Shaping a nanobody against a DUF1836 domain-containing protein

A binder at this site has to cover greasy, mostly helical surface while finding partners for the charged and polar groups scattered across it. Burying hydrocarbon is generally favorable, but burying an unpaired charge is costly. The target is a DUF1836 domain-containing protein from Brevibacillus, possibly one domain of it, and the binder is a nanobody (VHH). All structures and effects on binding described here come from computation, not from experiment.

Target sequence: MSQEFTYYDWFLEQNLTSEQESKLNILLYLISDKLTHEKIVEDYDRKIRQTAPEFVHILDAPEITHELIITTLVANFQLTRESVSQMFEGMRNQGNFAKLAEFMKEYK

Starting nanobody: QVQLVESGGGLVQPGGSLRLSCAASGIIYRIIYMGWYRQAPGKQRELVARSLNERHQRYADSVKGRFTISRDNDKSTVYLQMNSLKPEDTAVYYCNIFYQGRDYFDFGHSWGQGTQVTVSS

Co-folded model of the target and the binder:
Amino acid sequence: MSQEFTYYDWFLEQNLTSEQESKLNILLYLISDKLTHEKIVEDYDRKIRQTAPEFVHILDAPEITHELIITTLVANFQLTRESVSQMFEGMRNQGNFAKLAEFMKEYK
Amino acid sequence: QVQLVESGGGLVQPGGSLRLSCAASGIIYRIIYMGWYRQAPGKQRELVARSLNERHQRYADSVKGRFTISRDNDKSTVYLQMNSLKPEDTAVYYCNIFYQGRDYFDFGHSWGQGTQVTVSS
Repeated sequence: MSQEFTYYDWFLEQNLTSEQESKLNILLYLISDKLTHEKIVEDYDRKIRQTAPEFVHILDAPEITHELIITTLVANFQLTRESVSQMFEGMRNQGNFAKLAEFMKEYK
Repeated sequence: QVQLVESGGGLVQPGGSLRLSCAASGIIYRIIYMGWYRQAPGKQRELVARSLNERHQRYADSVKGRFTISRDNDKSTVYLQMNSLKPEDTAVYYCNIFYQGRDYFDFGHSWGQGTQVTVSS
């Protein structure tokens, strides 16, 4: 019996650079925190602004939307919208990033 | 920074086996993956195997069925069991780690110094 496609299956298929791998993880955790309405600790806010300024629009967004998430992923990792959709399907199947994966369930 | 130490390389005859080990030390909150690359003289470094966990591994086509990657997360150690070795497996084998460090958003990569594997009669 074959296993379901997971986030790790998707991740292993990507040809991301080491820097992009690091930045992807930063972004996914940042989005997950914003969706759970947890306050970003001041030290982490500062670190994101210093080391990942391309994600400041996520950090400062008053509300996280589906389109904001997708356009950020597409632009920063040269992904297609289809690949991003596969990533979220993998997250749902695997159970990691659960709030983010559920939030993105309704996106087309 | 995270330091990686490889061991287990050496000289072996065709058809033989070797087990490589790589231990990571330093401040590690979470290991995202560990893996092995190799570089033969005159060639580019290539992925051999990568493990995100015990159920999610990727192997180069040339080693599938012969090599098995495994991890001991308690010891921050990755192993590569190499069976049915061939002369074309001769290379310097490098351990690699992608990890989350001290801070919540601290993600990094490190490489070992390499260990020589020579398959020759």

Residues are numbered sequentially along each chain, not by an antibody scheme. Every replacement is in the binder, and target residues are labelled as such. Each step is made on the baseline, the best design so far, and compared with it.

R30 in CDR1 hydrogen-bonds to target Y29. What does R30K do?

Result: It comes out ahead in the prediction and enters the baseline. The hydrogen bond disappears, and K30 only grazes target Y8. The contacts do not explain the gain, though the bond seems dispensable.

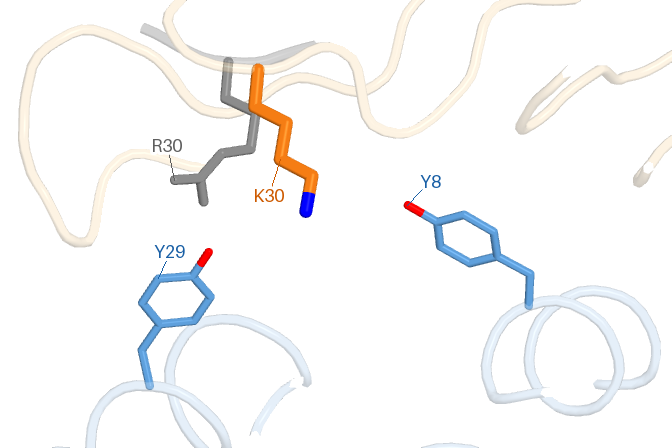
R30K near target Y8 and Y29, with the old side chain gray, the new one orange and target residues blue. Dashes in these pictures mark polar contacts in a single prediction; a bond that most other predictions lack is treated as absent in the text.

D103 in CDR3 forms a salt bridge with target K47. How does D103G fare?

Result: The replacement is predicted to be very harmful and is dropped. G103 merely brushes target N25, Y29 and Y44. Binder I32 and Y104 gain packing, but H56 loses target T6 and Y8. With these particular neighbors, the loop may depend on the bridge or tolerate glycine's flexibility poorly.

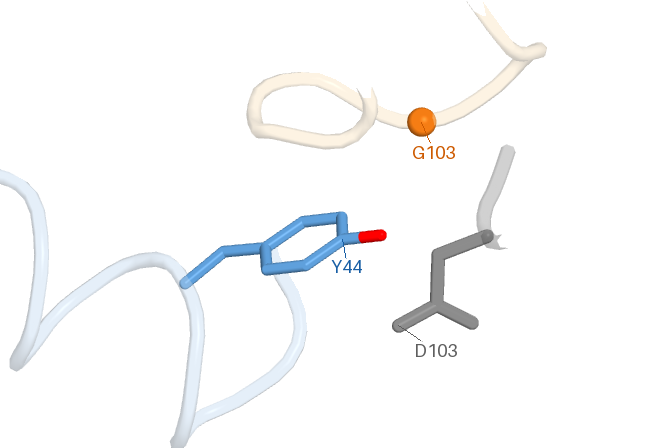
D103G near target Y44, with the earlier binder superimposed on the variant.

L52 in CDR2 packs against target Y8 and L12. In CDR3, F98 lies on target F11, E21 and S22, D103 pairs with target K47, and F107 covers target S22, N25, I26 and Y29. What follows from L52V, F98L, D103W and F107V together?

Result: The variant falls far behind in the prediction and is discarded. It binds in a different modelled pose, with V52 on target Y8 and Q94, L98 on target Y8 and F11, V107 on target N25, and W103 without a steady partner. Shrinking several hydrophobic side chains may spoil the fit, but no single replacement can be blamed.

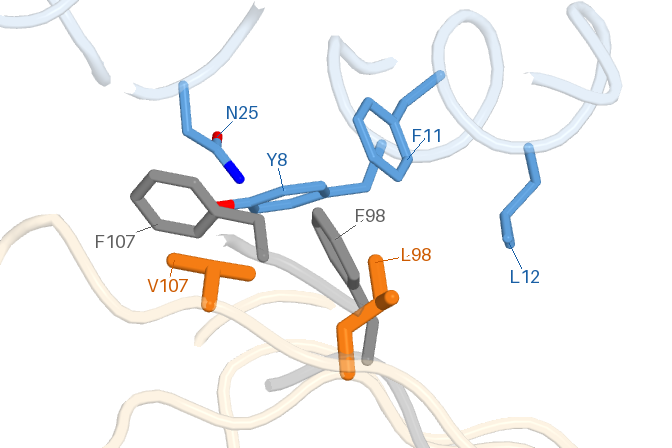
F98L and F107V with target Y8, F11, L12 and N25, the earlier binder superimposed on the variant.

I32 in CDR1 grazes target N25, while F105 in CDR3 nestles among target I26, Y29, L30, Y44 and I48. F98 and F107 sit as before. What about combining I32V, F98W, F105M and F107V?

Result: This set is predicted to be severely harmful, so the baseline stands. No reliable binding arrangement emerges, leaving no new contacts to read. Reshaping three interface rings at once plausibly disrupts their joint fit.

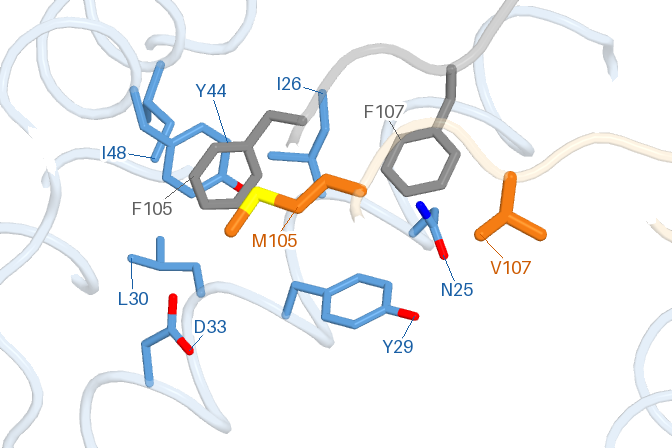
F105M and F107V with target N25, I26, Y29, L30, D33, Y44 and I48.

F107 spans target S22, N25, I26 and Y29, a partly polar patch. How does F107Q compare?

Result: Glutamine comes out far behind in the prediction and is not kept. It packs against and hydrogen-bonds to target N25 but gives up the rest of the patch, and binder Y104 loses target D33. One polar bond apparently cannot replace a ring's broad coverage.

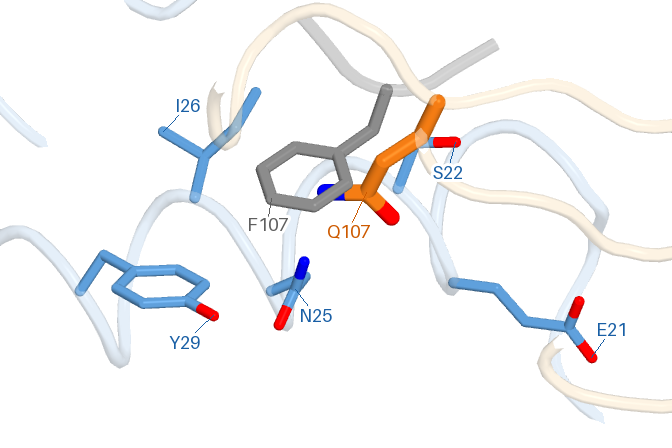
F107Q with target E21, S22, N25, I26 and Y29.

Y104 in CDR3 packs on target Y29, D33 and Y44 and hydrogen-bonds to that aspartate. What is the effect of Y104R?

Result: It is predicted to be strongly helpful and joins the baseline. R104 still lies against both target tyrosines and now forms a salt bridge with target D33. Arginine probably suits this spot because its long, flat-tipped side chain can pack on rings while delivering a complementary charge. Binder F98 gains target N25, and D103 trades its bridge to target K47 for packing on target Y44.

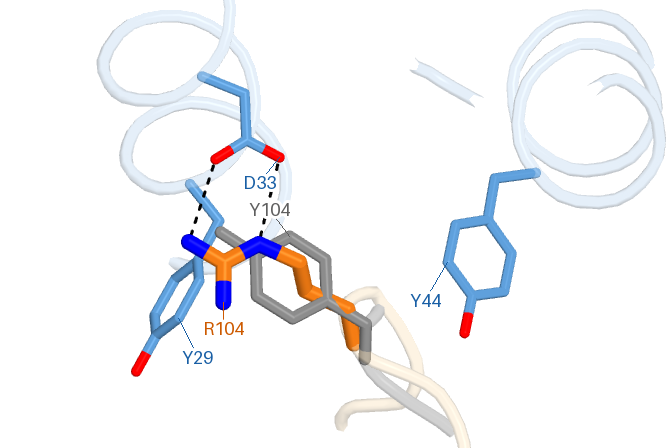
Y104R with target Y29, D33 and Y44.

In CDR2, H56 hydrogen-bonds to target T6 and packs on target Y8 and D9, while R58 packs on target L12 and bonds to its backbone. D103 rests on target Y44, and R104 pairs with target D33. How do H56Y, R58Y, D103E and R104E perform together?

Result: The prediction puts them far behind, and none is retained. Both new tyrosines pack without the old hydrogen bonds, and E103 stays on target Y44. E104 keeps its aromatic neighbors but places negative charge beside target D33, and F107 loses a backbone hydrogen bond to target S22. Repulsion is a likely contributor, although this step does not isolate it.

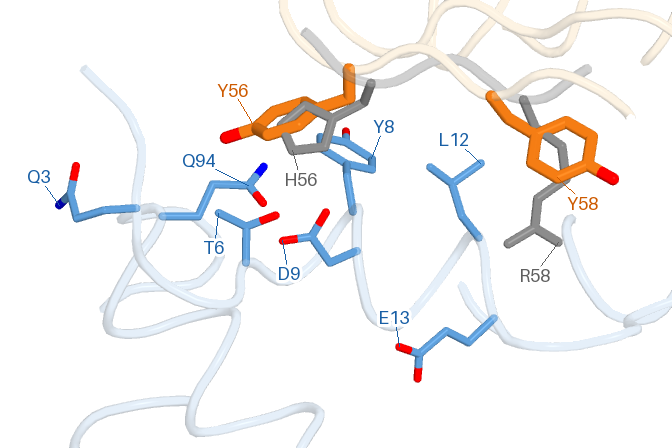
H56Y and R58Y with target Q3, T6, Y8, D9, L12, E13 and Q94.

F107 covers target S22, N25, I26 and Y29, with its backbone bonded to the serine. What happens with F107L?

Result: Leucine is predicted to be harmful, and phenylalanine stays. The pose shifts, L107 packs only on target E21 and N25, and binder Y33 loses target F11 and E21 while picking up target L12. Hydrophobicity alone seems insufficient without the ring's size and flat shape.

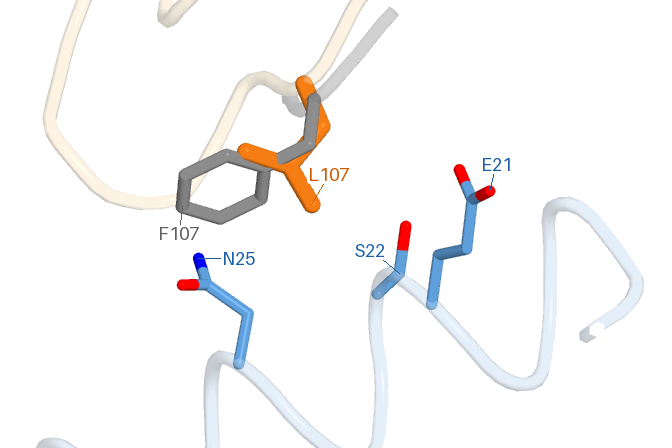
F107L with target E21, S22 and N25, the earlier binder superimposed on the variant.

I32, Q100 and G108 lightly touch target N25, Y29 and S22, respectively, and D103 packs on target Y44. Where do I32V, Q100E, D103E and G108K leave the design?

Result: The set is predicted to be harmless but no real improvement, so it is not adopted. E100 gains a hydrogen bond to target Y29, and R58 gains one to target N15, while the other replaced positions keep their contacts. These peripheral sites look tolerant, though opposing effects could cancel.

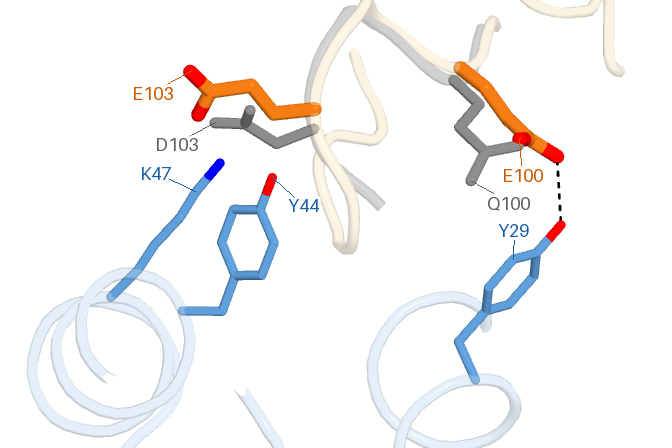
D103E and Q100E with target Y29, Y44 and K47.

K30, Q100 and D106 skim target Y8, Y29 and K47, respectively, while F98 packs on target F11, E21, S22 and N25. What comes of K30R, F98W, Q100F and D106R?

Result: This variant lands far behind in the prediction, with no dependable pose, and is set aside. Tryptophan may crowd the space at 98, or R106 may repel target K47, but neither idea is tested alone.

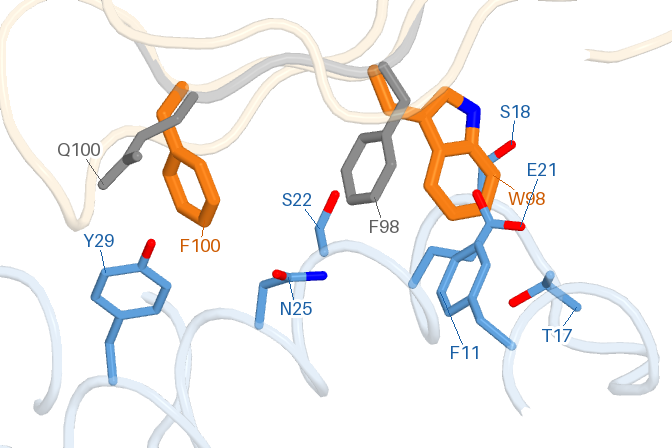
F98W and Q100F, superimposed on the earlier pose, with target F11, T17, S18, E21, S22, N25 and Y29.

The binder's own Y29, in CDR1, has no steady target contact. I32 grazes target N25, Q57 in CDR2 grazes target L12, and D103 packs on target Y44. How do Y29K, I32F, Q57L and D103G fare as a group?

Result: They come out ahead in the prediction, and all four enter the baseline. K29 still lacks a steady partner, F32 brushes target N25 and Y29, L57 brushes target L12, and G103 barely reaches target Y44. These sparse contacts explain little, and no replacement earns individual credit. D103G was very harmful earlier, so context matters: it may cost less now that R104 is present and the aspartate's salt bridge is already gone.

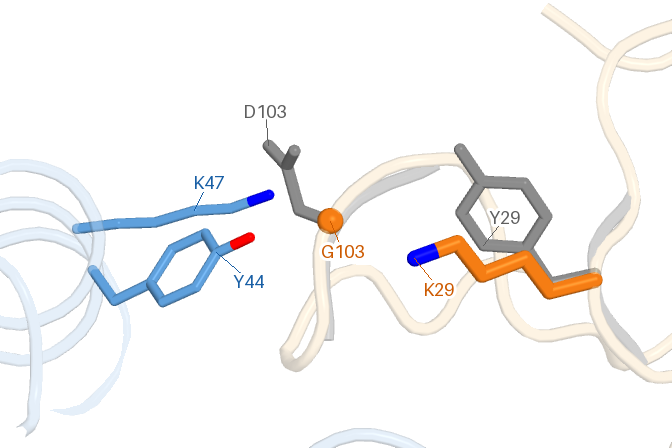
D103G and binder Y29K, with target Y44 and K47.

H109 in CDR3 packs on target S18 and hydrogen-bonds to target E21. What does H109Q change?

Result: The replacement is predicted to be harmful and is left out. Q109 keeps the packing and hydrogen-bonds to target S22 and the backbone of target S18, but loses target E21. The identity of the partner seems to matter more than adding bonds, perhaps because a covered carboxylate needs donors.

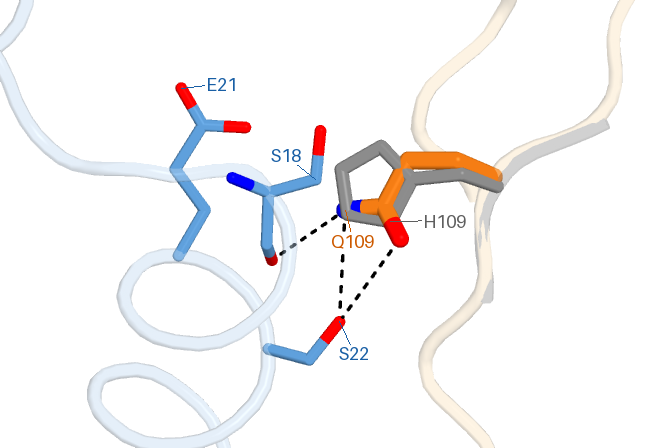
H109Q with target S18, E21 and S22.

G108 in CDR3 makes only glancing contact with target S22. Does G108T matter?

Result: The prediction is essentially level, so glycine remains. Threonine touches target S22 just as lightly, suggesting room for a side chain but little for it to grip.

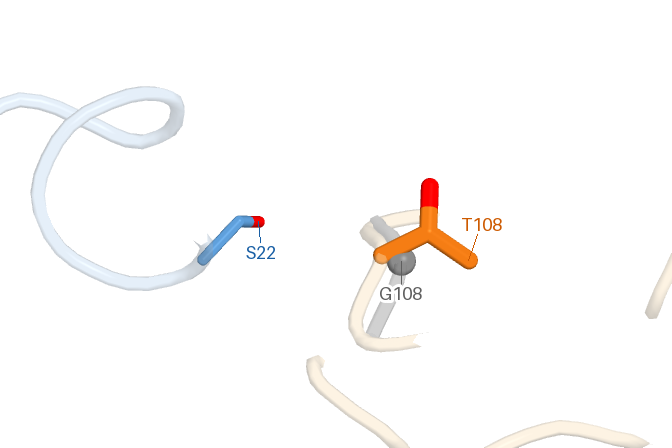
G108T beside target S22.

F107 still lies across target S22, N25, I26 and Y29 and makes its backbone bond. How does F107V do by itself?

Result: Valine is predicted to be highly harmful and is rejected. The binder adopts another pose, where V107 packs only on target Y29. As with leucine and glutamine, the side chain probably covers too little of the helix. This replacement could also account for much of the loss in the earlier combinations containing it.

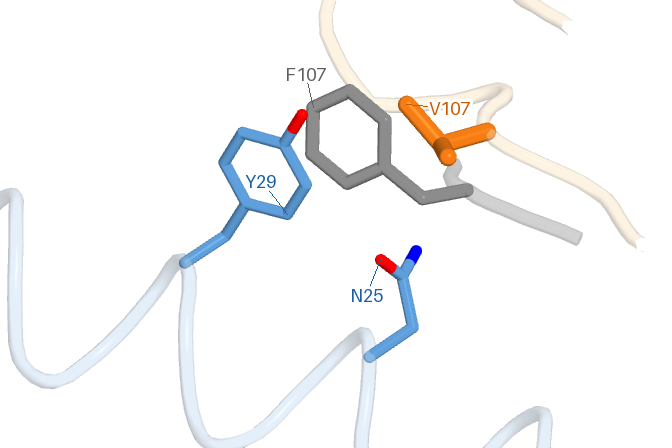
F107V with target N25 and Y29, the earlier binder superimposed on the variant.

F98 and F107 together cover target F11, E21, S22, N25, I26 and Y29. G108 skims target S22, and H109 engages target S18 and E21. What about F98S, F107T, G108S and H109T?

Result: The combination comes out far behind in the prediction and goes no further. The model finds no convincing placement. Small hydroxyl side chains presumably cannot fill the space left by three rings, though their separate effects are unknown.

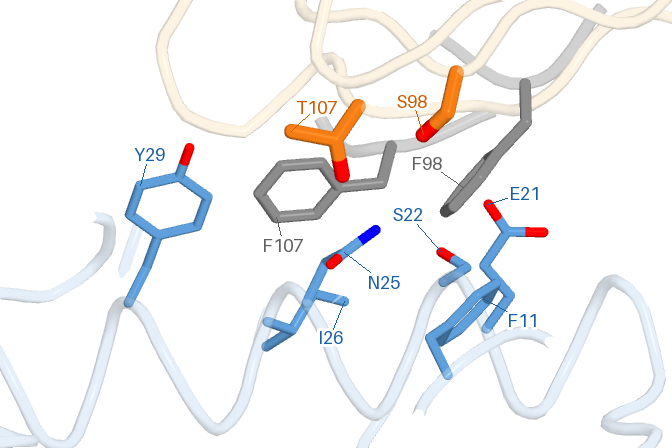
F107T and F98S with target F11, E21, S22, N25, I26 and Y29.

H56 now hydrogen-bonds to target T6 and D9 and packs on target Y8, D9 and L12. What is the outcome of H56A?

Result: It is predicted to be harmless, without an advantage, and the baseline keeps histidine. A56 retains only packing on target Y8. The lost bonds may be worth little because water can satisfy the same groups at the interface's edge.

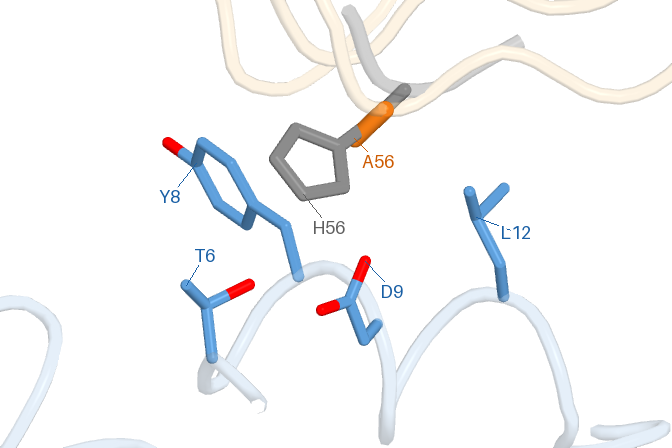
H56A with target T6, Y8, D9 and L12.

L52 sits among target Y8, F11 and L12. How does L52W compare?

Result: Tryptophan comes out behind in the prediction, so leucine stays. W52 keeps target Y8 and F11 but loses target L12, and binder Y33 loses target F11. The larger ring probably fits poorly and disturbs neighboring packing.

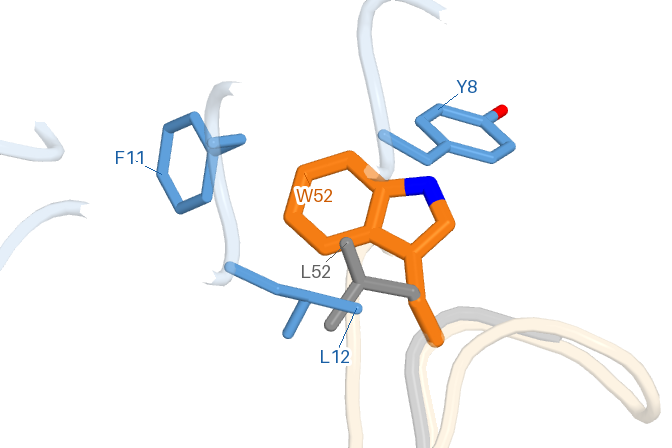
L52W with target Y8, F11 and L12.

F32 only brushes target N25 and Y29. What does F32N do?

Result: It is predicted to be very harmful and is not carried forward. The pose changes, and N32 packs on target Y8. The old contacts hardly explain so large a loss. Since isoleucine, valine and phenylalanine all appear workable here, a hydrophobic residue may support the binder's own loops.

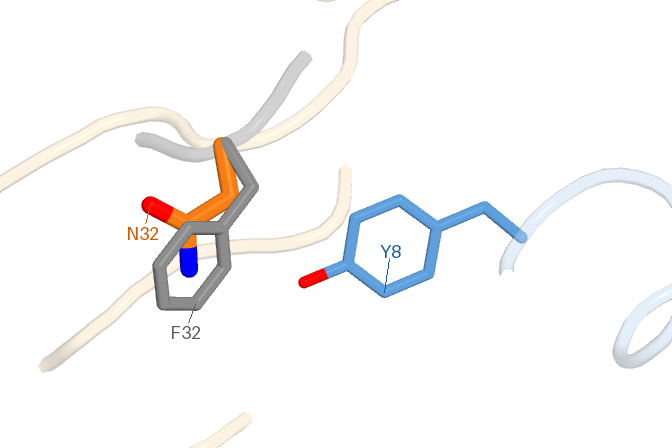
F32N with target Y8, the earlier binder superimposed on the variant.

The best design carries Y29K, R30K, I32F, Q57L, D103G and Y104R. It comes out far ahead of the start in the prediction, with a confidently modelled interface in which D106 now forms a salt bridge with target K47.

Final nanobody: QVQLVESGGGLVQPGGSLRLSCAASGIIKKIFYMGWYRQAPGKQRELVARSLNERHLRYADSVKGRFTISRDNDKSTVYLQMNSLKPEDTAVYYCNIFYQGRGRFDFGHSWGQGTQVTVSS

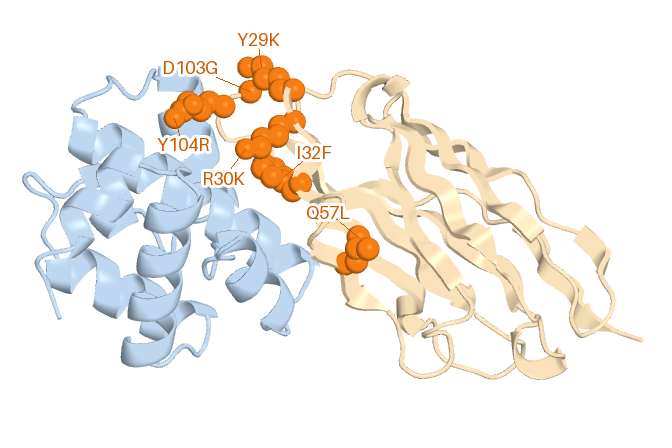
The whole final complex, with the target pale blue, the binder pale orange and side chains that differ from the start as orange spheres.

For this target, the predictions favor an aromatic CDR3 flanked by matched charges. Binder position 107 needs phenylalanine's broad coverage of target S22, N25, I26 and Y29. F98 and F105 also pack extensively, although neither is replaced alone. Position 104 does best with arginine, lying against target Y29 and Y44 and pairing with target D33. Target E21 is met by binder Y33, R50 and H109, and histidine outperforms glutamine at 109. Leucine suits position 52, against target Y8, F11 and L12, and position 32 appears to need a hydrophobic side chain. Positions 56 and 108 allow more freedom.

The predictions argue against smaller or polar residues at 107, tryptophan at 52, asparagine at 32 and, less certainly, negative charge facing target D33. They also disfavor trading broad packing for extra hydrogen bonds, or removing the side chain at 103 without regard to the rest of the design.